Designing a minibinder against PTS sugar transporter subunit IIA

The target, from a Spirochaetales bacterium: MTLTDALERDYIKVPLQARTKNAIIEELVEVLIKNRPTYNHEEILSAVLAREVLGSTGLADGVAIPHAKTAAVDKIALVMGITPEPIDFKAQDGKGSQLFFLVLAPEKESSAYIELLASIARATSSSVVRRLMVKAHTPDEVLQLLLD

The starting 91-residue binder: MKSPNSSYFKYIREVRELLALITDPRDIVELLRQVIYTDEEEDEEDKLSEEDYDYLERLIEIYANYFKDTDPEVAEELEELLEILRRKRRQ

The predicted pose of the binder on its target:
């Protein structure tokens, strides 16, 4: 499963309203629950926050991938969001984050989960792509940038 | 400029970033397996560089040693992947 396979228009929120790390995670989970209303909101949020406590999911250069493997989902889920300004996500390079990819997978899913994470890292490795993404105003603009 | 055909410029960076995210030993093995088999099945422009081989061999050695006492099956799989990687390097 690649980023282009997993990303759907209704799972993209631009802009995110939250301004703190935990609030961003909460907002991304709310987008997921809106699209998958049978999922347990508190179990999913708790799983992502518990994973984040083990170490920041902020990558370099303004990208963060809050994520968890949890029995609360029955298939891989991807939510994407963009903040208008950099947010302190405790990234290893000390930079603020603006591009957020929430990834959830069932506990025993490894192959598709790893492929998706790798696909996100590859898609966001270009500084040109990252600069264009942070200027996106709509989910359709995000899709055009990532599917091209 | 990003394109699907130019993914190798960022290959080592992607592995490093993903390892910072992954905590499950089985997912570490799966990541490294995908890296090694992708190179094996790709054409010349997708091949690992000598620097990539140096990095991956050292990385696999470190993880195999780290998991030797806590997850010996994982350590054994990593040692098998290391032998596969070394064989590809000699070709």
């Amino acid at each position: 499963m690649t980023l282009t396979d997993a990303l759907e228009r209704d799972y993209i929120k631009v802009p995110l309203q939250a301004r703190t790390k935990n609030a961003i995670i909460e907002e991304l989970v709310e987008v997921l629950i809106k699209n998958r209303p049978t999922y347990n909101h508190e179990e999913i949020l708790s799983a992502v926050l518990a994973r984040e406590v083990l170490g920041s999911t902020g990558l370099a250069d303004g990208v963060a991938i809050p994520h968890a493997k949890t029995a609360a989902v029955d298939k891989i889920a991807l939510v994407m969001g963009i903040t208008p300004e950099p947010i302190d996500f405790k990234a290893q390079d000390g930079k603020g984050s603006q591009l957020f990819f929430l990834v959830l997978a069932p506990e025993k899913e490894s192959s598709a989960y790893i492929e998706l994470l790798a696909s996100i890292a590859r898609a966001t490795s270009s500084s040109v792509v990252r600069r264009l993404m942070v200027k996106a105003h709509t989910p359709d603009e995000v899709l055009q940038l990532l599917l091209d | 400029m990003k394109s699907p055909n130019s993914s190798y410029f960022k290959y080592i960076r992607e592995v490093r970033e993903l390892l910072a995210l992954i905590t499950d030993p089985r997912d570490i093995v799966e990541l490294l397996r995908q890296v090694i088999y992708t190179d094996e099945e790709e054409d010349e422009e997708d091949k690992l560089s000598e620097e990539d081989y140096d990095y991956l061999e050292r990385l696999i050695e470190i993880y195999a040693n780290y998991f030797k006492d806590t997850d010996p099956e994982v350590a054994e799989e990593l040692e098998e992947l290391l032998e596969i990687l070394r064989r590809k390097r000699r070709q």

The site included a target helix running from S111 to R122 and a neighboring patch formed by R51, T57, L59, I65, H67 and K69. All structures and binding effects here were computed, and none was tested experimentally. Every substitution was in the binder, and each variant was built on and compared with the working design, the best up to that point.

1. E14A+L21F+Q34N. E14 formed a salt bridge with target R122, L21 nestled against target T57, L59, I65 and H67, and Q34 hydrogen-bonded to the target's S111 backbone. Predicted affinity fell sharply. No reliable binding arrangement emerged; phenylalanine may have been too bulky, though the other substitutions could equally have been responsible.

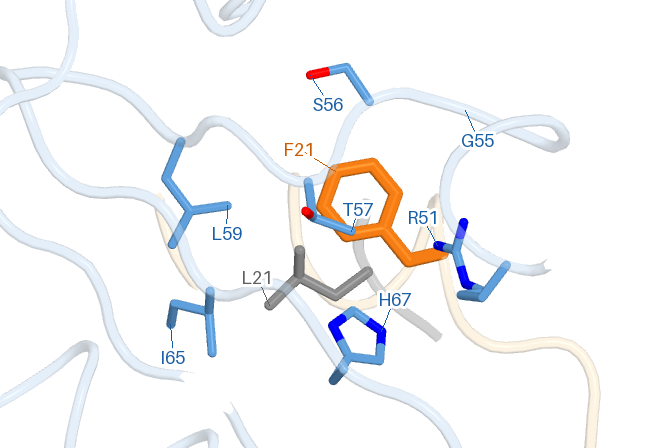
L21F beside target T57, L59, I65 and H67, with the old side chain gray, the new one orange and target residues blue. Only one of the repeated predictions is pictured each time, with dashes for its possible hydrogen bonds; some don't hold up in repeat predictions, and the text doesn't count them.

2. E30H+Q34E. Both original residues lay against target I114, and E30 also met target S110 and S111. The calculation disfavored this pair. The binder's placement became uncertain, possibly because E34 brought a negative charge near target E115.

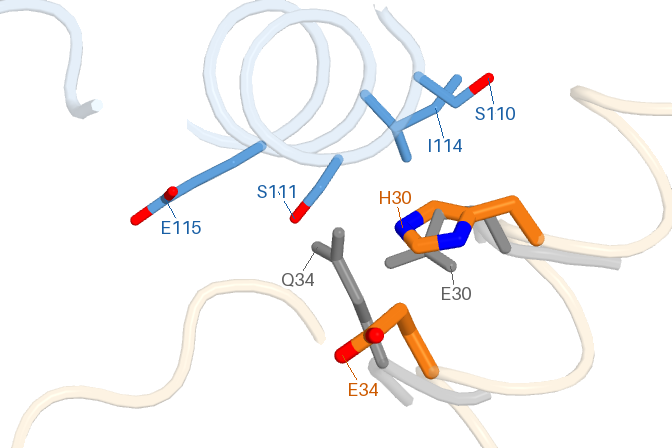
E30H+Q34E with target S110, S111, I114 and E115.

3. P4E+E17A+L21I. P4 had no lasting target contact, E17 rested on target L59, and L21 occupied the patch beside it. This variant was predicted to boost binding and became the working design. I21 kept leucine's contacts, including backbone hydrogen bonds to target R51 and H67, while A17 only grazed L59. Binder D24 gained a salt bridge with target K69, which may have helped.

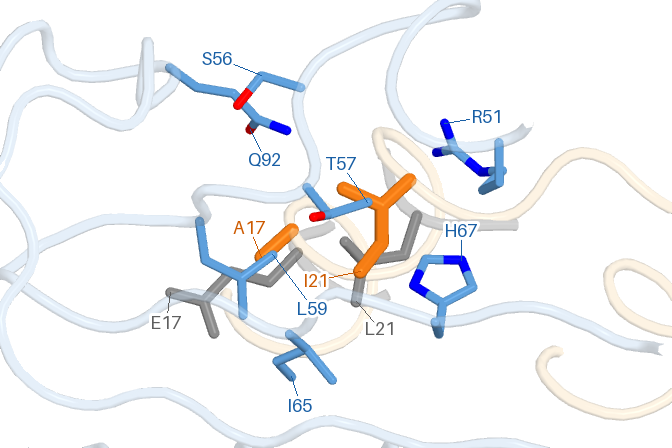
L21I+E17A near target T57, L59, I65 and H67.

4. L18I+R26S+L31T. L18 sat against target L117 and A118, R26 brushed target S110, and L31 covered target I114. The result was inferior by the score. I18 kept the same partners, but T31 hardly reached I114, and binder D24 lost its salt bridge. A smaller, more polar residue at 31 probably covered that hydrophobic surface less well.

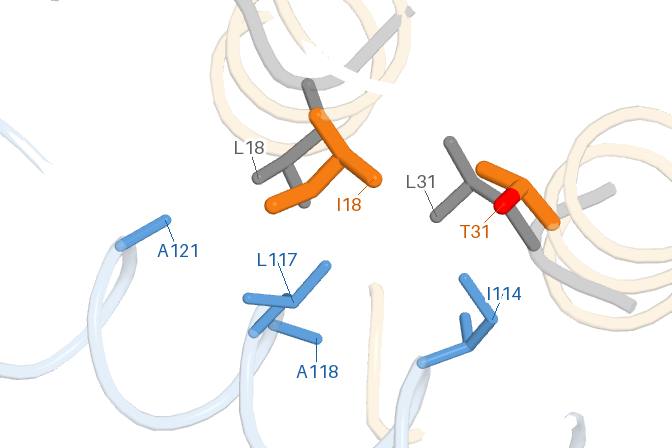
L18I+L31T against target I114, L117, A118 and A121.

5. K10E+A17D+I22V. K10 and A17 lightly touched target R122 and L59, respectively, while I22 leaned on target I114. These substitutions were expected to reduce affinity greatly. The complex could not be modeled with confidence. A charge beside L59 or less bulk beside I114 might have hurt, but neither was isolated.

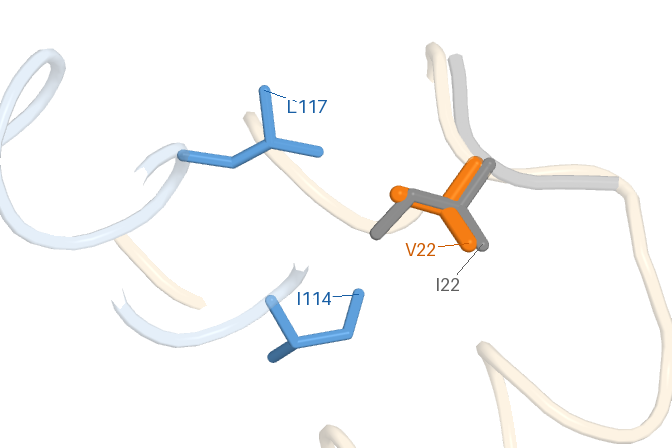
I22V near target I114 and L117.

6. A20I+T23D+Q34R. A20 skimmed target Q92, T23 skimmed target R51, and Q34 bonded to the target's S111 backbone. By the score, this variant was far inferior. With no dependable model of the complex, the cause remained unclear, although neither charge had now fared well at 34.

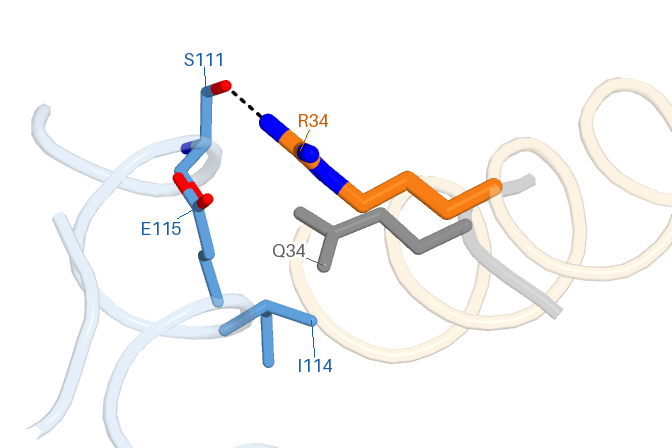
Q34R beside target S111, I114 and E115.

7. R13Q+I21H+D27H. R13 had no persistent partner, and I21 filled the patch around target H67. D27 formed a salt bridge with target K69 and a hydrogen bond with target S110. The trio was predicted to diminish binding severely. No trustworthy arrangement was found, plausibly because one histidine put a polar ring in a largely hydrophobic spot and the other removed K69's acidic partner.

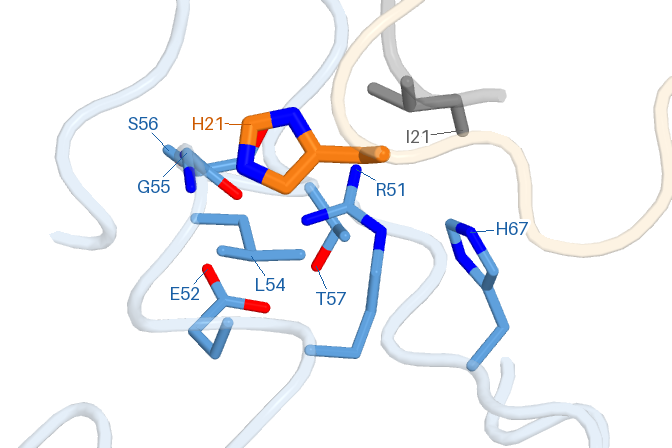
I21H laid onto the working design's pose, near target R51, T57 and H67.

8. Q34L+L56V. Q34 still bonded to the target's S111 backbone, whereas L56 made no steady contact. Predicted affinity rose, and both substitutions were carried forward. L34 lay against target I114 and E115, and V56 stayed off the interface. Binder S7, F9 and E14 also gained contacts with target R122, A118 and S125, respectively. Hydrophobic contact at 34 was probably worth more than the lost hydrogen bond.

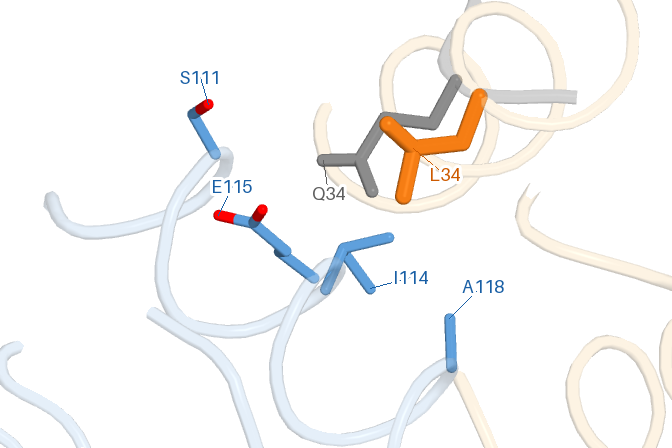
Q34L with target S111, I114, E115 and A118.

9. I21V+D27S. I21 contacted target T57, L59 and H67, while D27 engaged target K69, S110, Y113 and I114. The calculation strongly disfavored the variant. V21 retained isoleucine's partners, but S27 kept only I114. Losing the salt bridge and hydrogen bond at 27 therefore seemed the likelier cause.

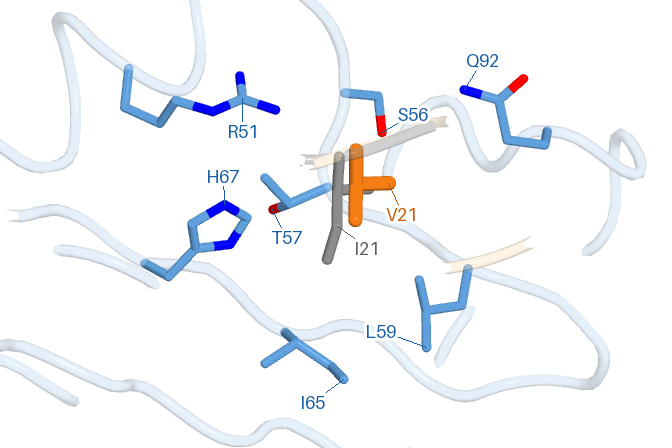
I21V among target T57, L59, I65 and H67.

10. E14N+V56L+E79K. E14 lay along target R122 and hydrogen-bonded to target S125; V56 and E79 had no regular target partners. This combination was expected to reduce affinity. N14 bonded to the target's A121 backbone instead, and binder S7 and Y8 lost their links to target R122 and E115. The shorter, neutral side chain may have suited the surface around R122 less well.

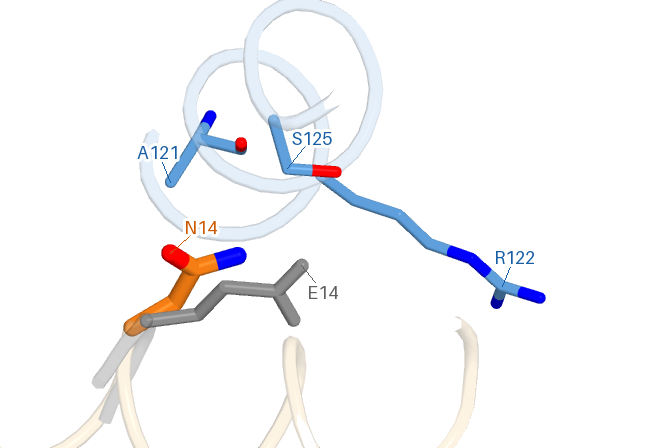
E14N beside target A121, R122 and S125.

11. K10E+E14N. Both original residues rested against target R122, with E14 also bonding to target S125. Predicted affinity fell. E10 hydrogen-bonded to S125, N14 again turned to target A121, and the same S7 and Y8 contacts disappeared. The repetition suggested that asparagine was a poor fit, though it was never tried alone.

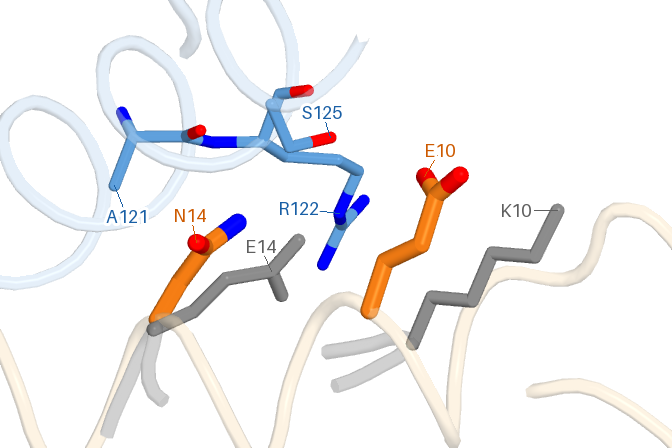
E14N+K10E near target A121, R122 and S125.

12. K10E+I21T. K10 touched target R122, and I21 touched target T57, L59 and H67. The pair was predicted to diminish binding. E10 moved to target S125. T21 preserved the backbone hydrogen bonds but stayed nestled only against T57, which suggested that those bonds could not replace a larger hydrophobic side chain. K10E may also have contributed.

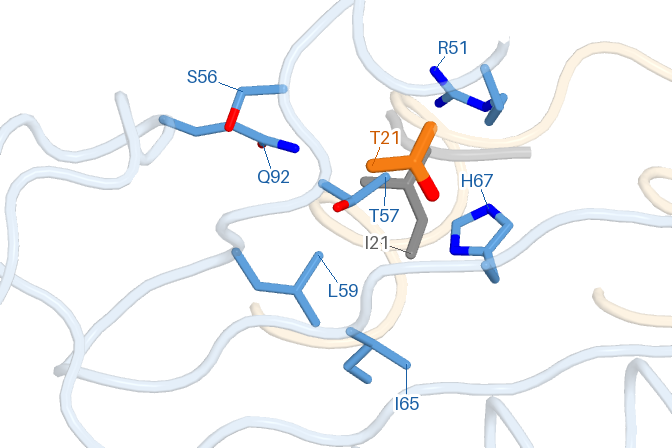
I21T with target R51, T57, L59 and H67.

13. Y11W+E14D+D27N. Y11 just reached target S125, E14 met target R122 and S125, and D27 paired with target K69. Here predicted affinity fell steeply. The binder had no well-defined position on the target. Asparagine matches aspartate's size without its charge, so the result fitted a need for an acid at 27, without ruling out the other substitutions.

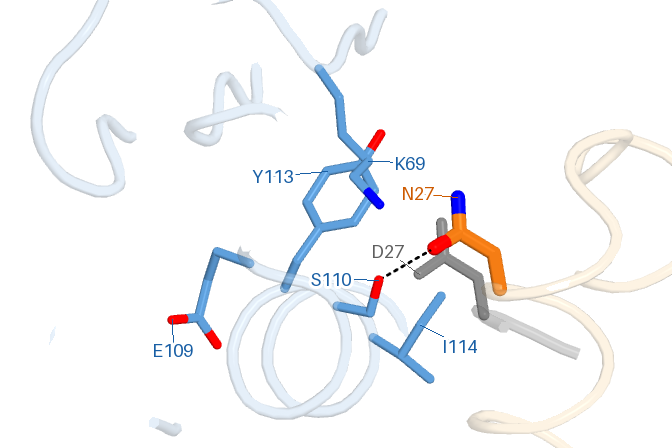
D27N near target K69, S110, Y113 and I114.

14. R13G+E14V+E30M. R13 grazed target S125, E14 contacted target R122 and S125, and E30 lay across target S110, S111 and I114. The calculation favored this variant, making it the working design. G13 had no stable contact, V14 settled against target A118, A121 and R122, and M30 kept glutamate's partners. Nonpolar side chains probably suited this helix face better. The S7 and Y8 links lost in variants 10 and 11 vanished here too, so they appeared dispensable.

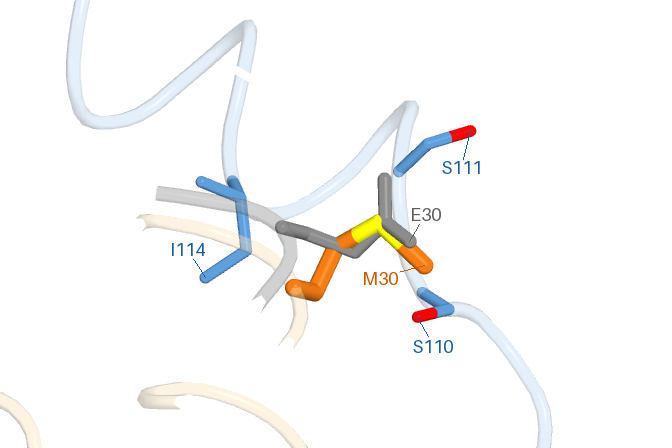
E30M against target S110, S111 and I114.

15. S6A+I22L+Y66K. S6 and Y66 had no sustained target contact, and I22 by now only brushed target R51, H67 and L117. These substitutions were expected to enhance affinity and were kept. L22 reached target I114, and binder T23 gained contact with target L54. Leucine's different branching may have improved the fit, while the contacts suggested no role for A6 or K66.

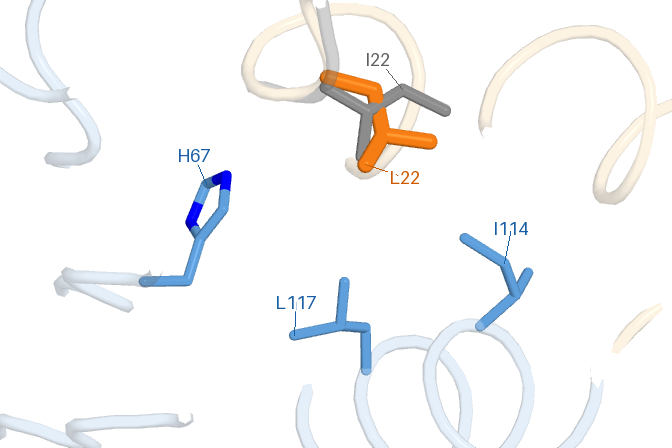
I22L near target H67, I114 and L117.

16. N5I+Y8I+E41M. N5 hydrogen-bonded to target E115, Y8 lay on target S119 and R122, and E41 had no consistent partner. The variant was superior by the score and was adopted. I5 touched target T2 and E115, I8 added target A118 to tyrosine's partners, and M41 remained off the interface. Binder D24 also regained its salt bridge with target K69. Broader nonpolar contact from the binder's first helix was a plausible explanation.

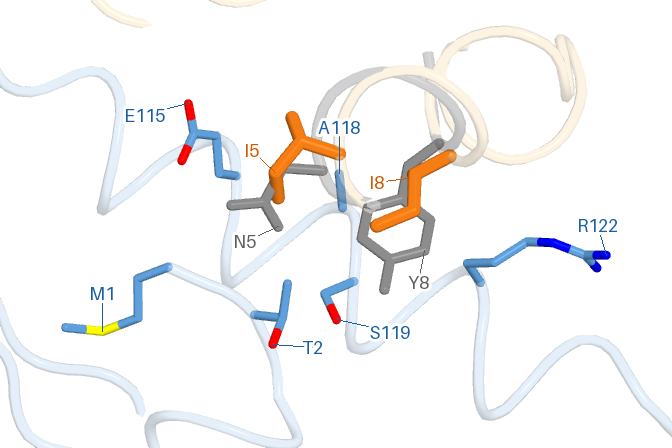
Y8I+N5I with target T2, E115, A118, S119 and R122.

Variant 16 was the best overall, combining the substitutions from variants 3, 8, 14, 15 and 16. It had a confidently modeled interface and far stronger predicted binding than the start.

Its sequence: MKSEIASIFKYIGVVRALLAILTDPRDIVMLLRLVIYTDEMEDEEDKLSEEDYDYVERLIEIYANKFKDTDPEVAEELEELLEILRRKRRQ

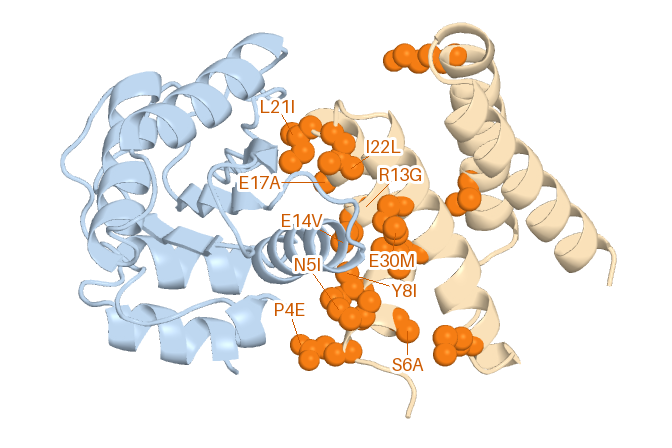
The final complex, with the target pale blue, the binder pale orange and side chains that differ from the start shown as orange spheres.

Substitutions always came in groups, so the preferences at individual positions were inferences. The predictions favored hydrophobic coverage of the target helix: binder L22, M30, L31 and L34 around target I114, binder L18 against target L117 and A118, and binder I5, I8, F9 and V14 along the stretch from target E115 to R122. At binder position 21, they favored isoleucine or leucine against target T57, L59, I65 and H67, with backbone hydrogen bonds to target R51 and H67. They also favored acids facing target K69, especially binder D27, supported by D24.

The calculations disfavored every variant that replaced D27 or put an aromatic, valine or threonine at 21. Variants with asparagine, glutamate or arginine at 34, threonine at 31, alanine, asparagine or aspartate at 14, or glutamate at 10 also had lower predicted affinity, making these the choices to avoid.